Engineer: The target is a protein from uncultured bacterium plasmid pRGI01210, possibly a single domain, with this sequence: MISIESIESRASKLIERVLSNRDPEDHRLVFLQWATSLEILLFDEGGEKGRAAALRVQDRIQHARAKMLEA

The starting design is an antibody Fv, numbered sequentially along each chain: VH: QVQLVESGGGVVQPGRSLRLSCAASGFTLSYSAIHWVRQAPGKGLEWVAVMMSGSGIIDYVDSVKGRFTISRDNSKNTLYLQMNRLRAEDTAVYYCARNSVKVIEDDDYFFFPVMDVWGQGTTVTVSS VL: DIQMTQSPSSLSASVGDRVTITCRASQGILKNLGWYQQKPGKAPKRLIYAASRLLSGVPSRFSGSGSGTEFTLTISSVQPEDFVTYYCLQALNYRLTFGGGTKVEIK

Folding the sequences together gives this model.
């Protein structure tokens, strides 16, 4: 099983890539989808610490999605 | 002990509405992604809609956009599919399915949906 | 949307035969392909994820291969319980698409 830190780090990289705005919109939507999959994994596998990490990831996904919609 | 149970199917005339329910037990629905999938009599599986936790993504197959609305009541741990302006081609068994995620332990970003929990289905028949 | 072309739509086999089912994606999907089995009157059951990885409890006679646009499900020696319908599923994105299905029938 991948550690909670590794899962959150992977989600962060995807979110940062979305926020950098260097990829086409359809690719950035897929990156958000992948980050959401990692959020779900943190909820399912991580216990209390995973839940906290998942909520941090969720907030960042919401922020990144909002930034995409401003364009 | 993880379960999804659909309800709300029935026989209705074209142009009418139905609301399907997908009740979850053994896990928190709002932390998960849930799909609706349908199967017309004697036909294959067709994806209908998704509500994803955290991303704010709700999406639909084109044939139902503007007619179907997915929603969730977290206090009842239940997902809904409101189906308006029903057509004969909407006749099907409707399943809800939980999208679980598997990760391969290498350097790739591969996140693989496994629809690991399915309900038993609820039947919608649209006929004159 | 990504279209999945599954072939054949049906096939006949005898117990013990090797059965091969293929799916082709209209665009590259890496290894984001699953295989599902459905018995009459039941919800689909998961067999394979990530093109080639068997889920726990799935018999080893099932195997999957492929990447990109071309994928296969193989049953090395078909058993009586395997004469049911199989679907591939692409899941690169939220808008999941299934292949048309393959009904495996006893000869």
């Amino acid at each position: 099983m991948i550690s909670i830190e590794s899962i959150e780090s992977r989600a962060s990289k995807l979110i940062e890539r979305v926020l950098s705005n260097r990829d086409p919109e359809d690719h950035r939507l897929v990156f958000l989808q992948w980050a959401t999959s990692l959020e779900i994994l943190l909820f399912d596998e991580g216990g209390e610490k995973g839940r906290a990490a998942a909520l941090r990831v969720q907030d960042r996904i919401q922020h990144a999605r909002a930034k995409m919609l401003e364009a | 002990q993880v379960q999804l149970v659909e309800s709300g199917g029935g026989v209705v005339q074209p142009g009418r509405s139905l609301r399907l329910s997908c009740a979850a037990s053994g896990f928190t629905l709002s932390y998960s992604a849930i799909h609706w999938v349908r199967q017309a009599p004697g036909k294959g599986l067709e994806w209908v809609a998704v509500m994803m936790s955290g991303s704010g993504i709700i999406d639909y197959v084109d044939s139902v956009k503007g007619r179907f609305t997915i929603s969730r009541d977290n206090s009842k741990n239940t997902l809904y599919l409101q189906m308006n302006r029903l057509r004969a081609e909407d006749t099907a068994v409707y399943y809800c399915a939980r999208n679980s995620v598997k990760v391969i332990e290498d350097d790739d970003y591969f996140f693989f949906p496994v629809m690991d929990v399915w309900g038993q289905g609820t039947t919608v028949t649209v006929s004159s | 949307d990504i279209q999945m072309t599954q072939s054949p739509s049906s096939l006949s086999a005898s117990v013990g035969d090797r059965v091969t089912i293929t799916c082709r994606a209209s665009q590259g999907i890496l290894k984001n392909l699953g295989w599902y089995q459905q018995k009459p009157g039941k919800a689909p059951k998961r067999l394979i994820y990530a093109a080639s990885r068997l889920l726990s409890g799935v018999p080893s006679r099932f195997s999957g291969s492929g990447s990109g646009t071309e994928f296969t499900l193989t049953i090395s020696s078909v058993q009586p319980e395997d004469f049911v319908t199989y679907y591939c599923l692409q899941a690169l994105n939220y808008r999941l698409t299934f292949g048309g299905g393959t009904k495996v029938e006893i000869k």

How does it sit?

Analyst: Mostly against the target's helices. Heavy-chain Tyr31 in CDR-H1 meets target Phe43. In CDR-H2, Met52 and Ser55 rest on target Thr36, while the Gly54 backbone hydrogen-bonds to target Gln62. CDR-H3 covers target Ile2, Trp34, Ser37, Leu38 and Leu41, and light-chain Tyr94 in CDR-L3 holds target Gln33. All structures and binding outcomes here are computed, and none has been tested experimentally.

Engineer: How does heavy-chain Ser53→Ala/Gly54→Gln/Val101→His fare against the starting parent?

Analyst: Far worse, by prediction. In the parent, Ser53 grazes target Thr36 and Glu39, Gly54 bonds to target Gln62, and Val101 touches target Ser37. The variant has no reliable placement, so its contacts cannot single out a cause.

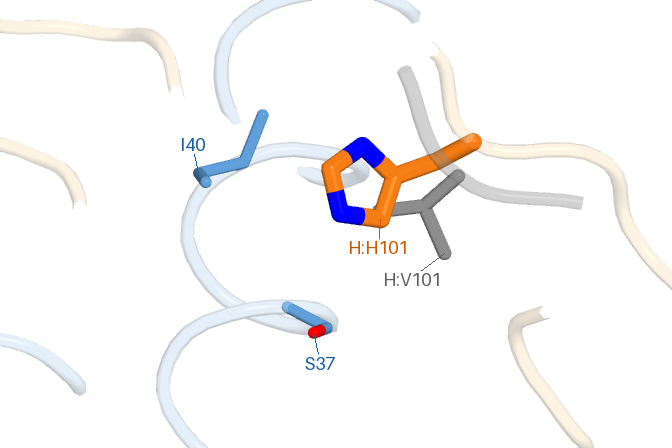
Heavy-chain Val101→His near target Ser37 and Ile40, with the old side chain gray, the new one orange and target residues blue. In every panel, a dashed line is a polar contact in that particular model; the text follows the consensus of the predictions, so the two can differ.

Engineer: True or false: heavy-chain Tyr31→Arg weakens predicted binding.

Analyst: True, greatly, and no dependable pose remains. A flexible, charged side chain is probably a poor substitute for an aromatic ring against target Phe43.

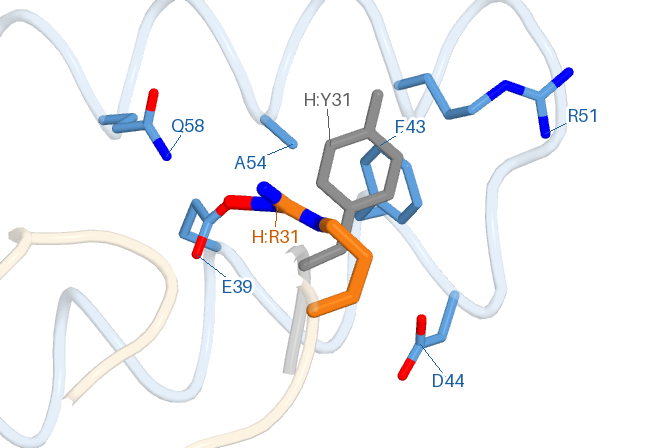
Heavy-chain Tyr31→Arg near target Glu39, Phe43 and Gln58.

Engineer: Does heavy-chain Gly54→Ser/Ser55→Tyr/Gly56→Glu hold on more tightly?

Analyst: Seemingly not; its modeled grip loosens sharply, leaving the pose uncertain. The original small residues lie by target Gln62, Thr36 and Arg65, so enlarging them together may crowd CDR-H2.

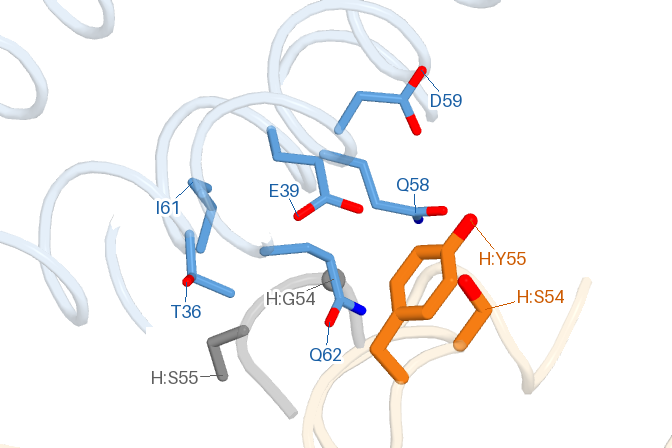
Heavy-chain Ser55→Tyr/Gly54→Ser, overlaid on the parent's pose, near target Thr36, Gln58 and Gln62.

Engineer: Following light-chain Tyr94→His, how does binding compare with the parent?

Analyst: It is predicted to be much worse, with no trustworthy pose. Tyr94 lies against target Gln33 and bonds to it through the backbone. Histidine keeps that backbone, which suggests the larger tyrosine side chain matters.

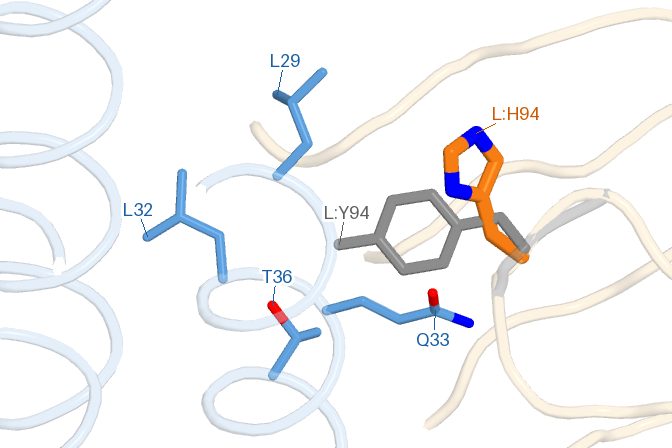
Light-chain Tyr94→His, overlaid on the parent's pose, near target Leu29, Leu32 and Gln33.

Engineer: How does heavy-chain Tyr31→Trp/Ala33→Val with light-chain Asn93→Gln fare?

Analyst: Better in the predictions, and it becomes the parent. Trp31 reaches beyond target Phe43 to Glu39, Ala54, Leu55 and Gln58; its broad ring plausibly suits this partly nonpolar patch. Val33 and Gln93 turn faint contacts with target Ile40 and Val30, respectively, into closer ones. This variant cannot apportion the credit.

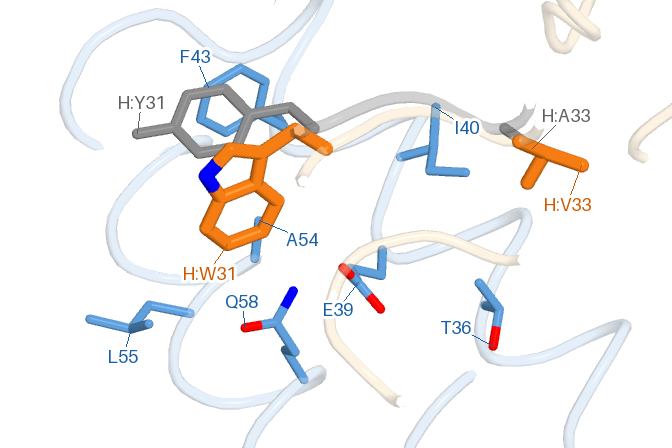
Heavy-chain Tyr31→Trp/Ala33→Val near target Ile40, Phe43, Leu55 and Gln58.

Engineer: True or false: heavy-chain Ser53→Asp makes a weaker binder.

Analyst: True, the computed loss is large, and the placement becomes unreliable. In this parent, Ser53 hydrogen-bonds to target Glu39. Aspartate would replace a donor with a negative charge, probably repelling the glutamate.

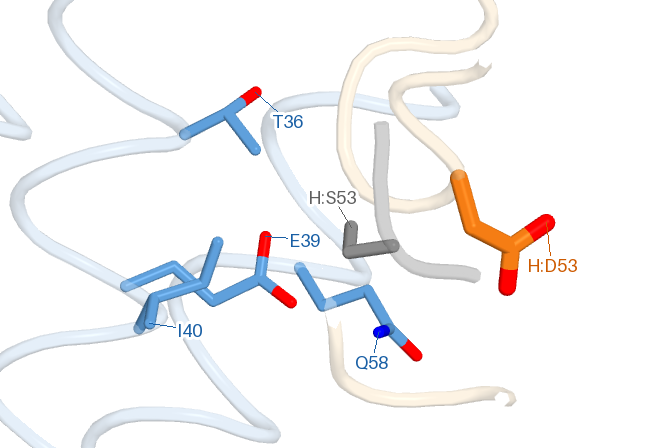
Heavy-chain Ser53→Asp, overlaid on the parent's pose, near target Thr36, Glu39 and Ile40.

Engineer: Does heavy-chain Ser55→Ala/Ile57→Val/Val103→Leu grip more tightly?

Analyst: Seemingly yes; predicted binding improves, making this the parent. Ser55 only skims the target, whereas Ala55 settles against target Ile61, a sensible partner for a methyl group. Val57 and Leu103 preserve contacts with target Leu32 and Leu41, respectively, and heavy-chain Asp59 now meets target Leu29. The gain belongs to the combination.

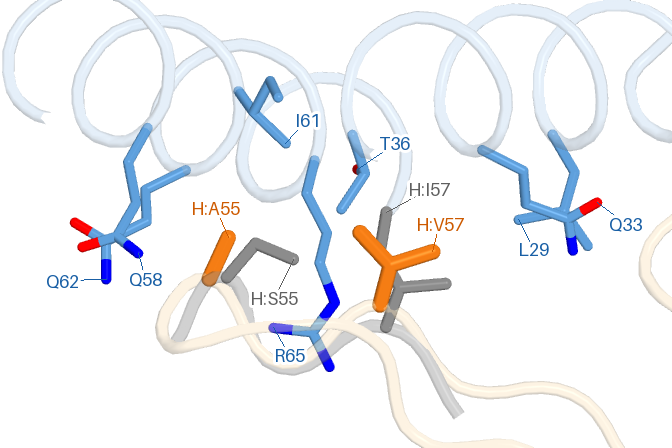
Heavy-chain Ile57→Val/Ser55→Ala near target Thr36, Ile61, Gln62 and Arg65.

Engineer: Following heavy-chain Ser30→His/Asp59→Phe/Phe111→Ser, how does binding compare?

Analyst: It is modeled as far worse. His30 gains a hydrogen bond to target Gln58, and Phe59 still touches target Leu29. But where Phe111 leans on target Ser37, serine makes no lasting contact. Losing that ring may hurt, though it is not isolated.

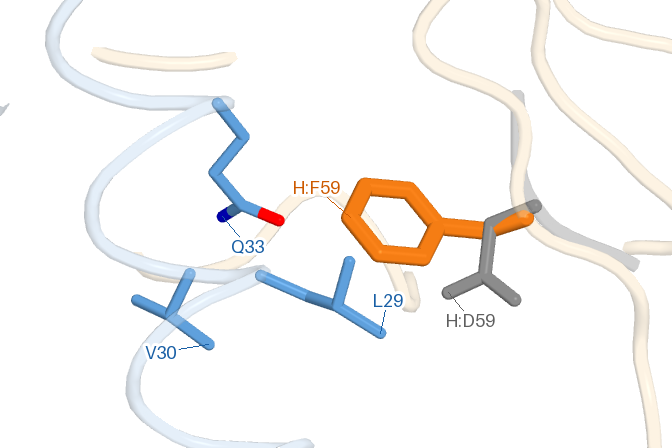
Heavy-chain Asp59→Phe near target Leu29, Val30 and Gln33.

Engineer: How does heavy-chain Asp59→His fare alone?

Analyst: Much worse, by prediction. Histidine only brushes target Leu29, and the binder shifts. Despite new contacts elsewhere, backbone hydrogen bonds vanish between heavy-chain Gly56 and target Arg65, and between light-chain Leu92 and target Trp34. Aspartate seems to help seat the whole binder.

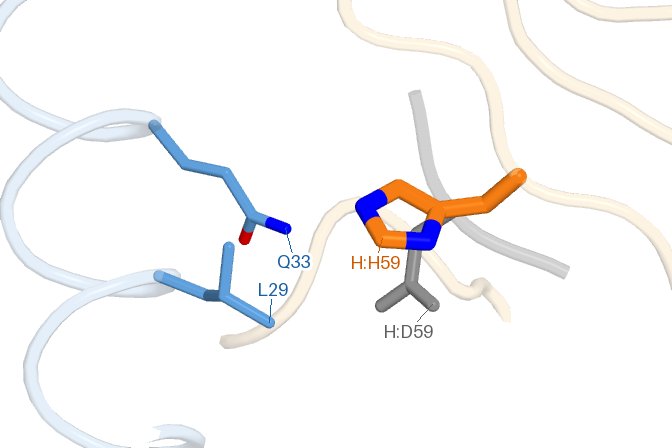
Heavy-chain Asp59→His near target Leu29 and Gln33.

Engineer: True or false: heavy-chain Ser32→Met/Asp59→Tyr with light-chain Leu92→Asn weakens binding.

Analyst: True, severely in the model, with no credible pose. The variant adds bulk beside target Ile40, replaces the aspartate at target Leu29, and puts a polar group where Leu92 meets target Trp34. Any of these could contribute.

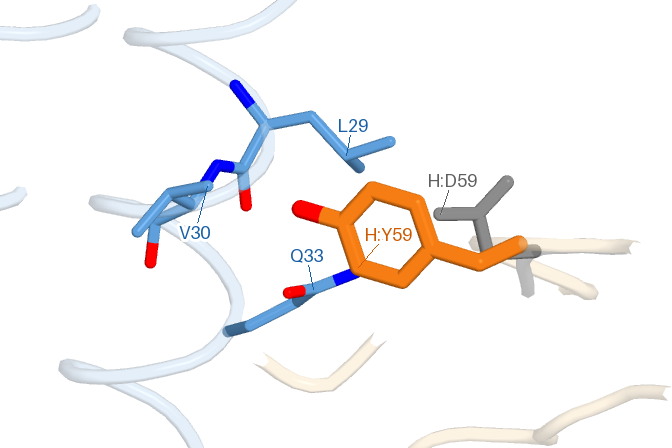
Heavy-chain Asp59→Tyr, overlaid on the parent's pose, near target Leu29, Val30 and Gln33.

Engineer: Does heavy-chain Ser53→Asp/Val57→Ile/Asp59→Glu hold on more tightly?

Analyst: Seemingly not; its predicted grip is far looser. Ile57 keeps target Leu32, but Asp53 gives up target Glu39 and Ile40, and Glu59 loses target Leu29. Heavy-chain Ala55 also leaves target Ile61. Asp53 is already damaging alone, so the other mutations are hard to judge.

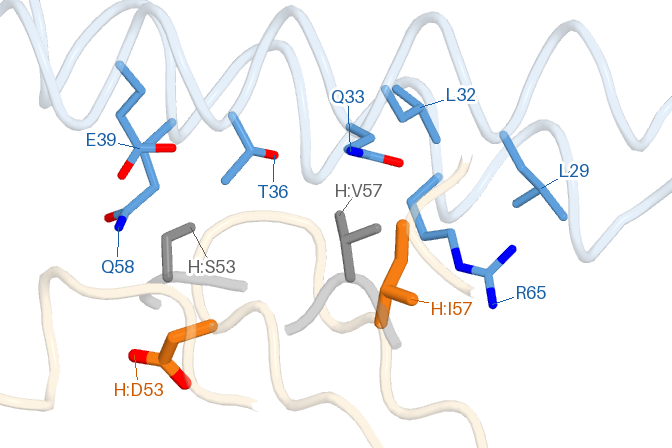
Heavy-chain Val57→Ile/Ser53→Asp near target Leu32, Thr36 and Glu39.

Engineer: Following heavy-chain Gly56→Ser, how does binding compare?

Analyst: It is expected to be far worse. The backbone bond to target Arg65 fades to a glancing contact, and the binder moves, losing its hold on target Ile61 and Leu29 and a bond to target Trp34. Glycine may permit a loop shape that serine disfavors.

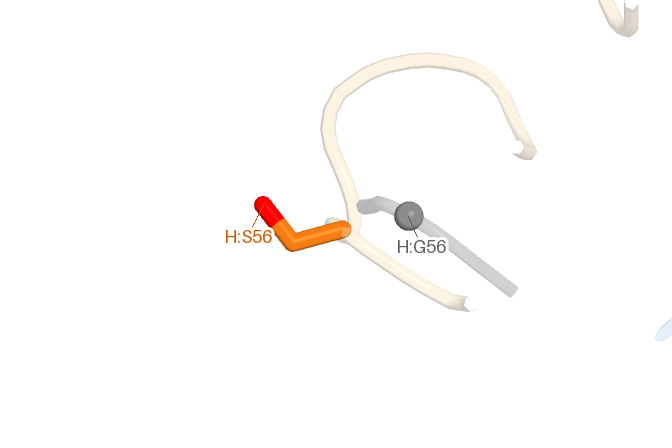
Heavy-chain Gly56→Ser, with no target residue close enough to be drawn.

Engineer: How does heavy-chain Gly54→Pro/Ala55→Ile/Phe111→Leu fare?

Analyst: Worse, in the predictions. Unlike the glycine, Pro54 nestles against target Thr36, Glu39 and Ile40, with backbone bonds to Gln58 and Gln62. Ile55 keeps target Ile61, and Leu111 trades target Ser37 for Trp34 and Leu38. However, the pose shifts, breaking the bonds to target Glu39 and Arg65 and the Leu29 contact. Those losses apparently outweigh the local gains.

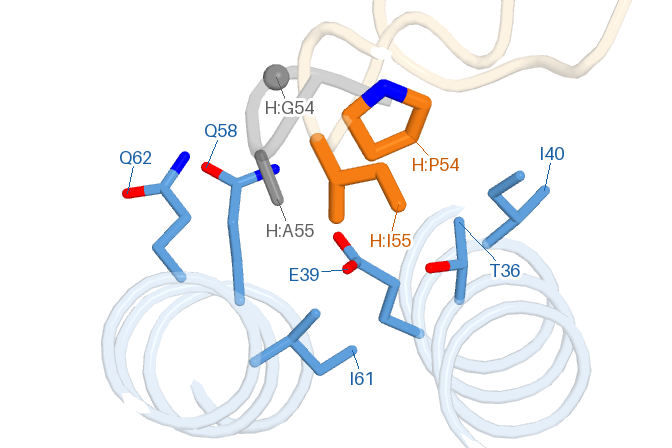
Heavy-chain Gly54→Pro/Ala55→Ile near target Thr36, Glu39, Ile61 and Gln62.

Engineer: True or false: heavy-chain Gly54→Asp/Ala55→Thr with light-chain Tyr94→Ser weakens binding.

Analyst: True, drastically as modeled, and the pose is unresolved. Serine probably cannot reproduce Tyr94's contact with target Gln33 and hydrogen bond to Ser37. The other mutations add polar bulk near target Gln58 and Ile61, so the blame may be shared.

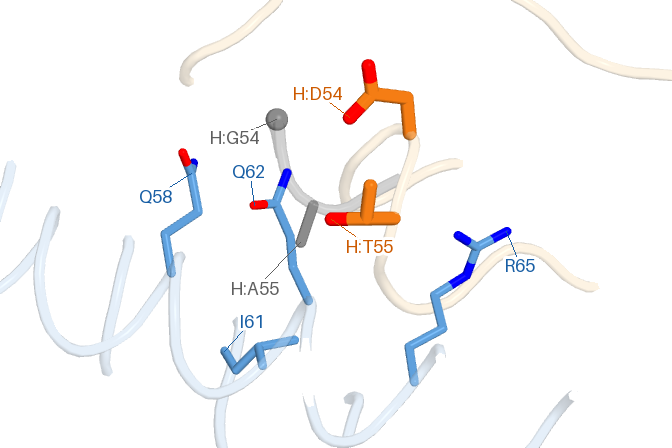
Heavy-chain Ala55→Thr/Gly54→Asp, overlaid on the parent's pose, near target Gln58, Ile61 and Gln62.

Engineer: Does heavy-chain Trp31→Asn/Met52→Asn/Ala55→Val grip more tightly?

Analyst: Seemingly not; predicted binding drops steeply, without a dependable pose. The asparagines likely forfeit Trp31's coverage around target Phe43 and Met52's fit against target Gln33 and Thr36. Valine's effect beside target Ile61 cannot be separated.

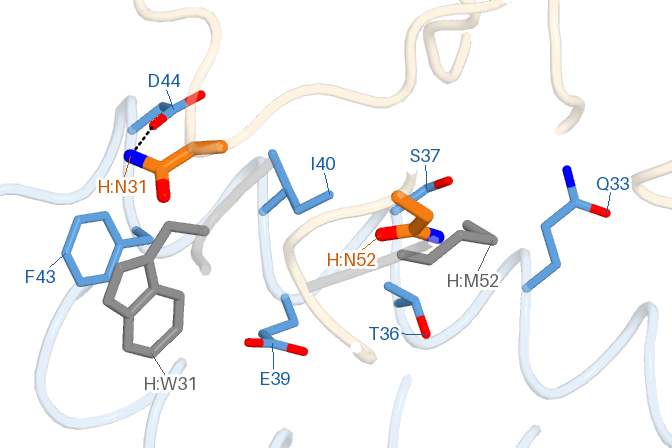
Heavy-chain Trp31→Asn/Met52→Asn near target Gln33, Thr36 and Phe43.

Engineer: Following heavy-chain Val33→Ala, how does binding compare?

Analyst: It is predicted to be better, and this reversion becomes the parent. Contact with target Ile40 dwindles, but heavy-chain Asp59 gains a hydrogen bond to target Gln33. The smaller side chain may let the binder settle more comfortably. This suggests the earlier gain came from valine's companion mutations.

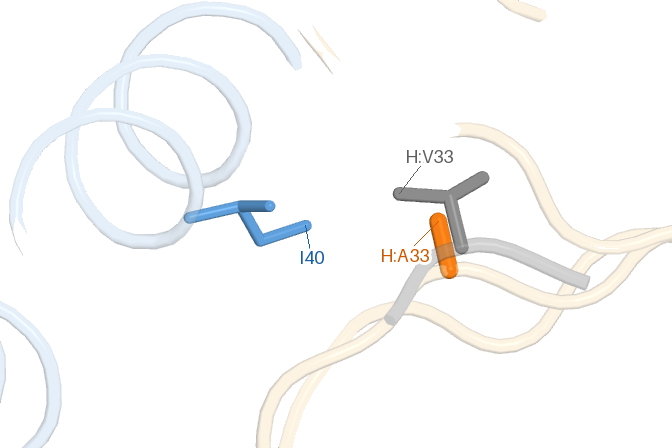
Heavy-chain Val33→Ala beside target Ile40.

Engineer: How does heavy-chain Trp31→Val/Ala33→Tyr/Ser53→Asn fare?

Analyst: Far worse, by prediction, with no reliable placement. It removes the broad ring at target Phe43, adds bulk near target Ile40, and replaces the serine bonded to target Glu39. Each is a plausible cause.

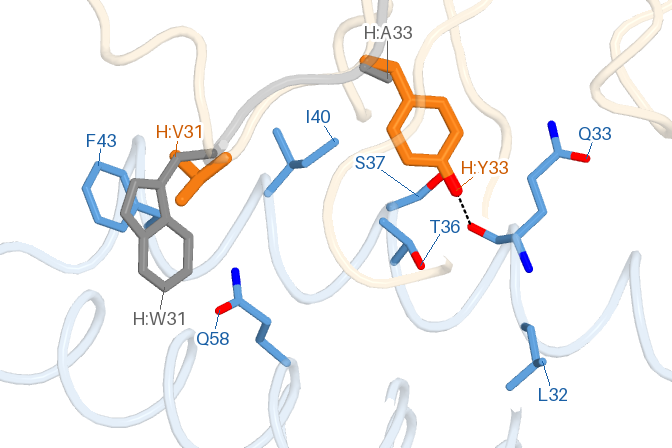
Heavy-chain Trp31→Val/Ala33→Tyr near target Thr36, Ile40 and Phe43.

Engineer: True or false: heavy-chain Ala55→Pro/Asp108→Gln with light-chain Tyr94→Asp weakens binding.

Analyst: True, the modeled loss is large and the pose uncertain. Proline could distort the loop beside target Ile61 and Gln62, and Asp94 lacks the ring that meets target Gln33 and Ser37. Asp108 only grazes target Arg10, so its role is unclear.

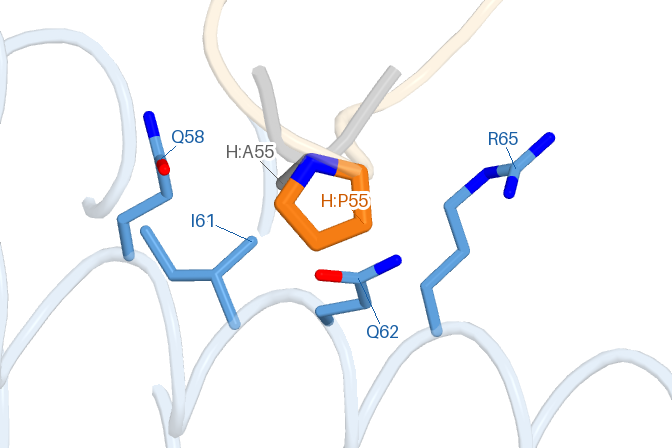
Heavy-chain Ala55→Pro, overlaid on the parent's pose, near target Ile61, Gln62 and Arg65.

Engineer: Which design is best overall?

Analyst: The one carrying heavy-chain Tyr31→Trp/Ser55→Ala/Ile57→Val/Val103→Leu and light-chain Asn93→Gln. It is predicted to bind far better than the start, with a confidently modeled interface. Its sequence is: VH: QVQLVESGGGVVQPGRSLRLSCAASGFTLSWSAIHWVRQAPGKGLEWVAVMMSGAGVIDYVDSVKGRFTISRDNSKNTLYLQMNRLRAEDTAVYYCARNSVKLIEDDDYFFFPVMDVWGQGTTVTVSS VL: DIQMTQSPSSLSASVGDRVTITCRASQGILKNLGWYQQKPGKAPKRLIYAASRLLSGVPSRFSGSGSGTEFTLTISSVQPEDFVTYYCLQALQYRLTFGGGTKVEIK

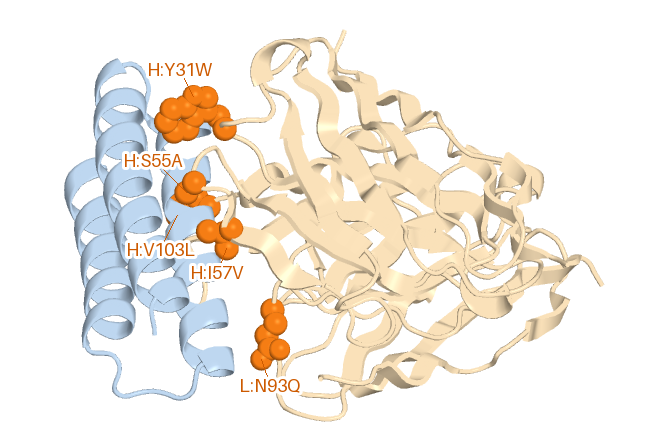
The final complex, with the target pale blue, the binder pale orange and side chains that differ from the start as orange spheres.

Engineer: What does this target want from a binder?

Analyst: The predictions favor large rings at its helical patches: heavy-chain Trp31 by target Phe43 and Leu55, heavy-chain Phe111 by target Trp34 and Leu38, and light-chain Tyr94 by target Gln33 and Ser37. Aliphatic side chains fill in, with heavy-chain Val57 on target Leu32, Val101 and Leu103 on target Leu41, and light-chain Leu92 on target Trp34.

They also favor a compact CDR-H2, where heavy-chain Ser53 bonds to target Glu39, Ala55 meets target Ile61, Gly56 bonds to target Arg65, and Asp59 bridges target Leu29 and Gln33. Heavy-chain position 33 does better as alanine than valine.

The predictions argue against an acid facing target Glu39, replacing those rings with smaller or charged groups, and adding bulk to CDR-H2, though several of these changes appear only in combination. Extra contact at one position seems worthwhile only when the rest of the binder stays seated.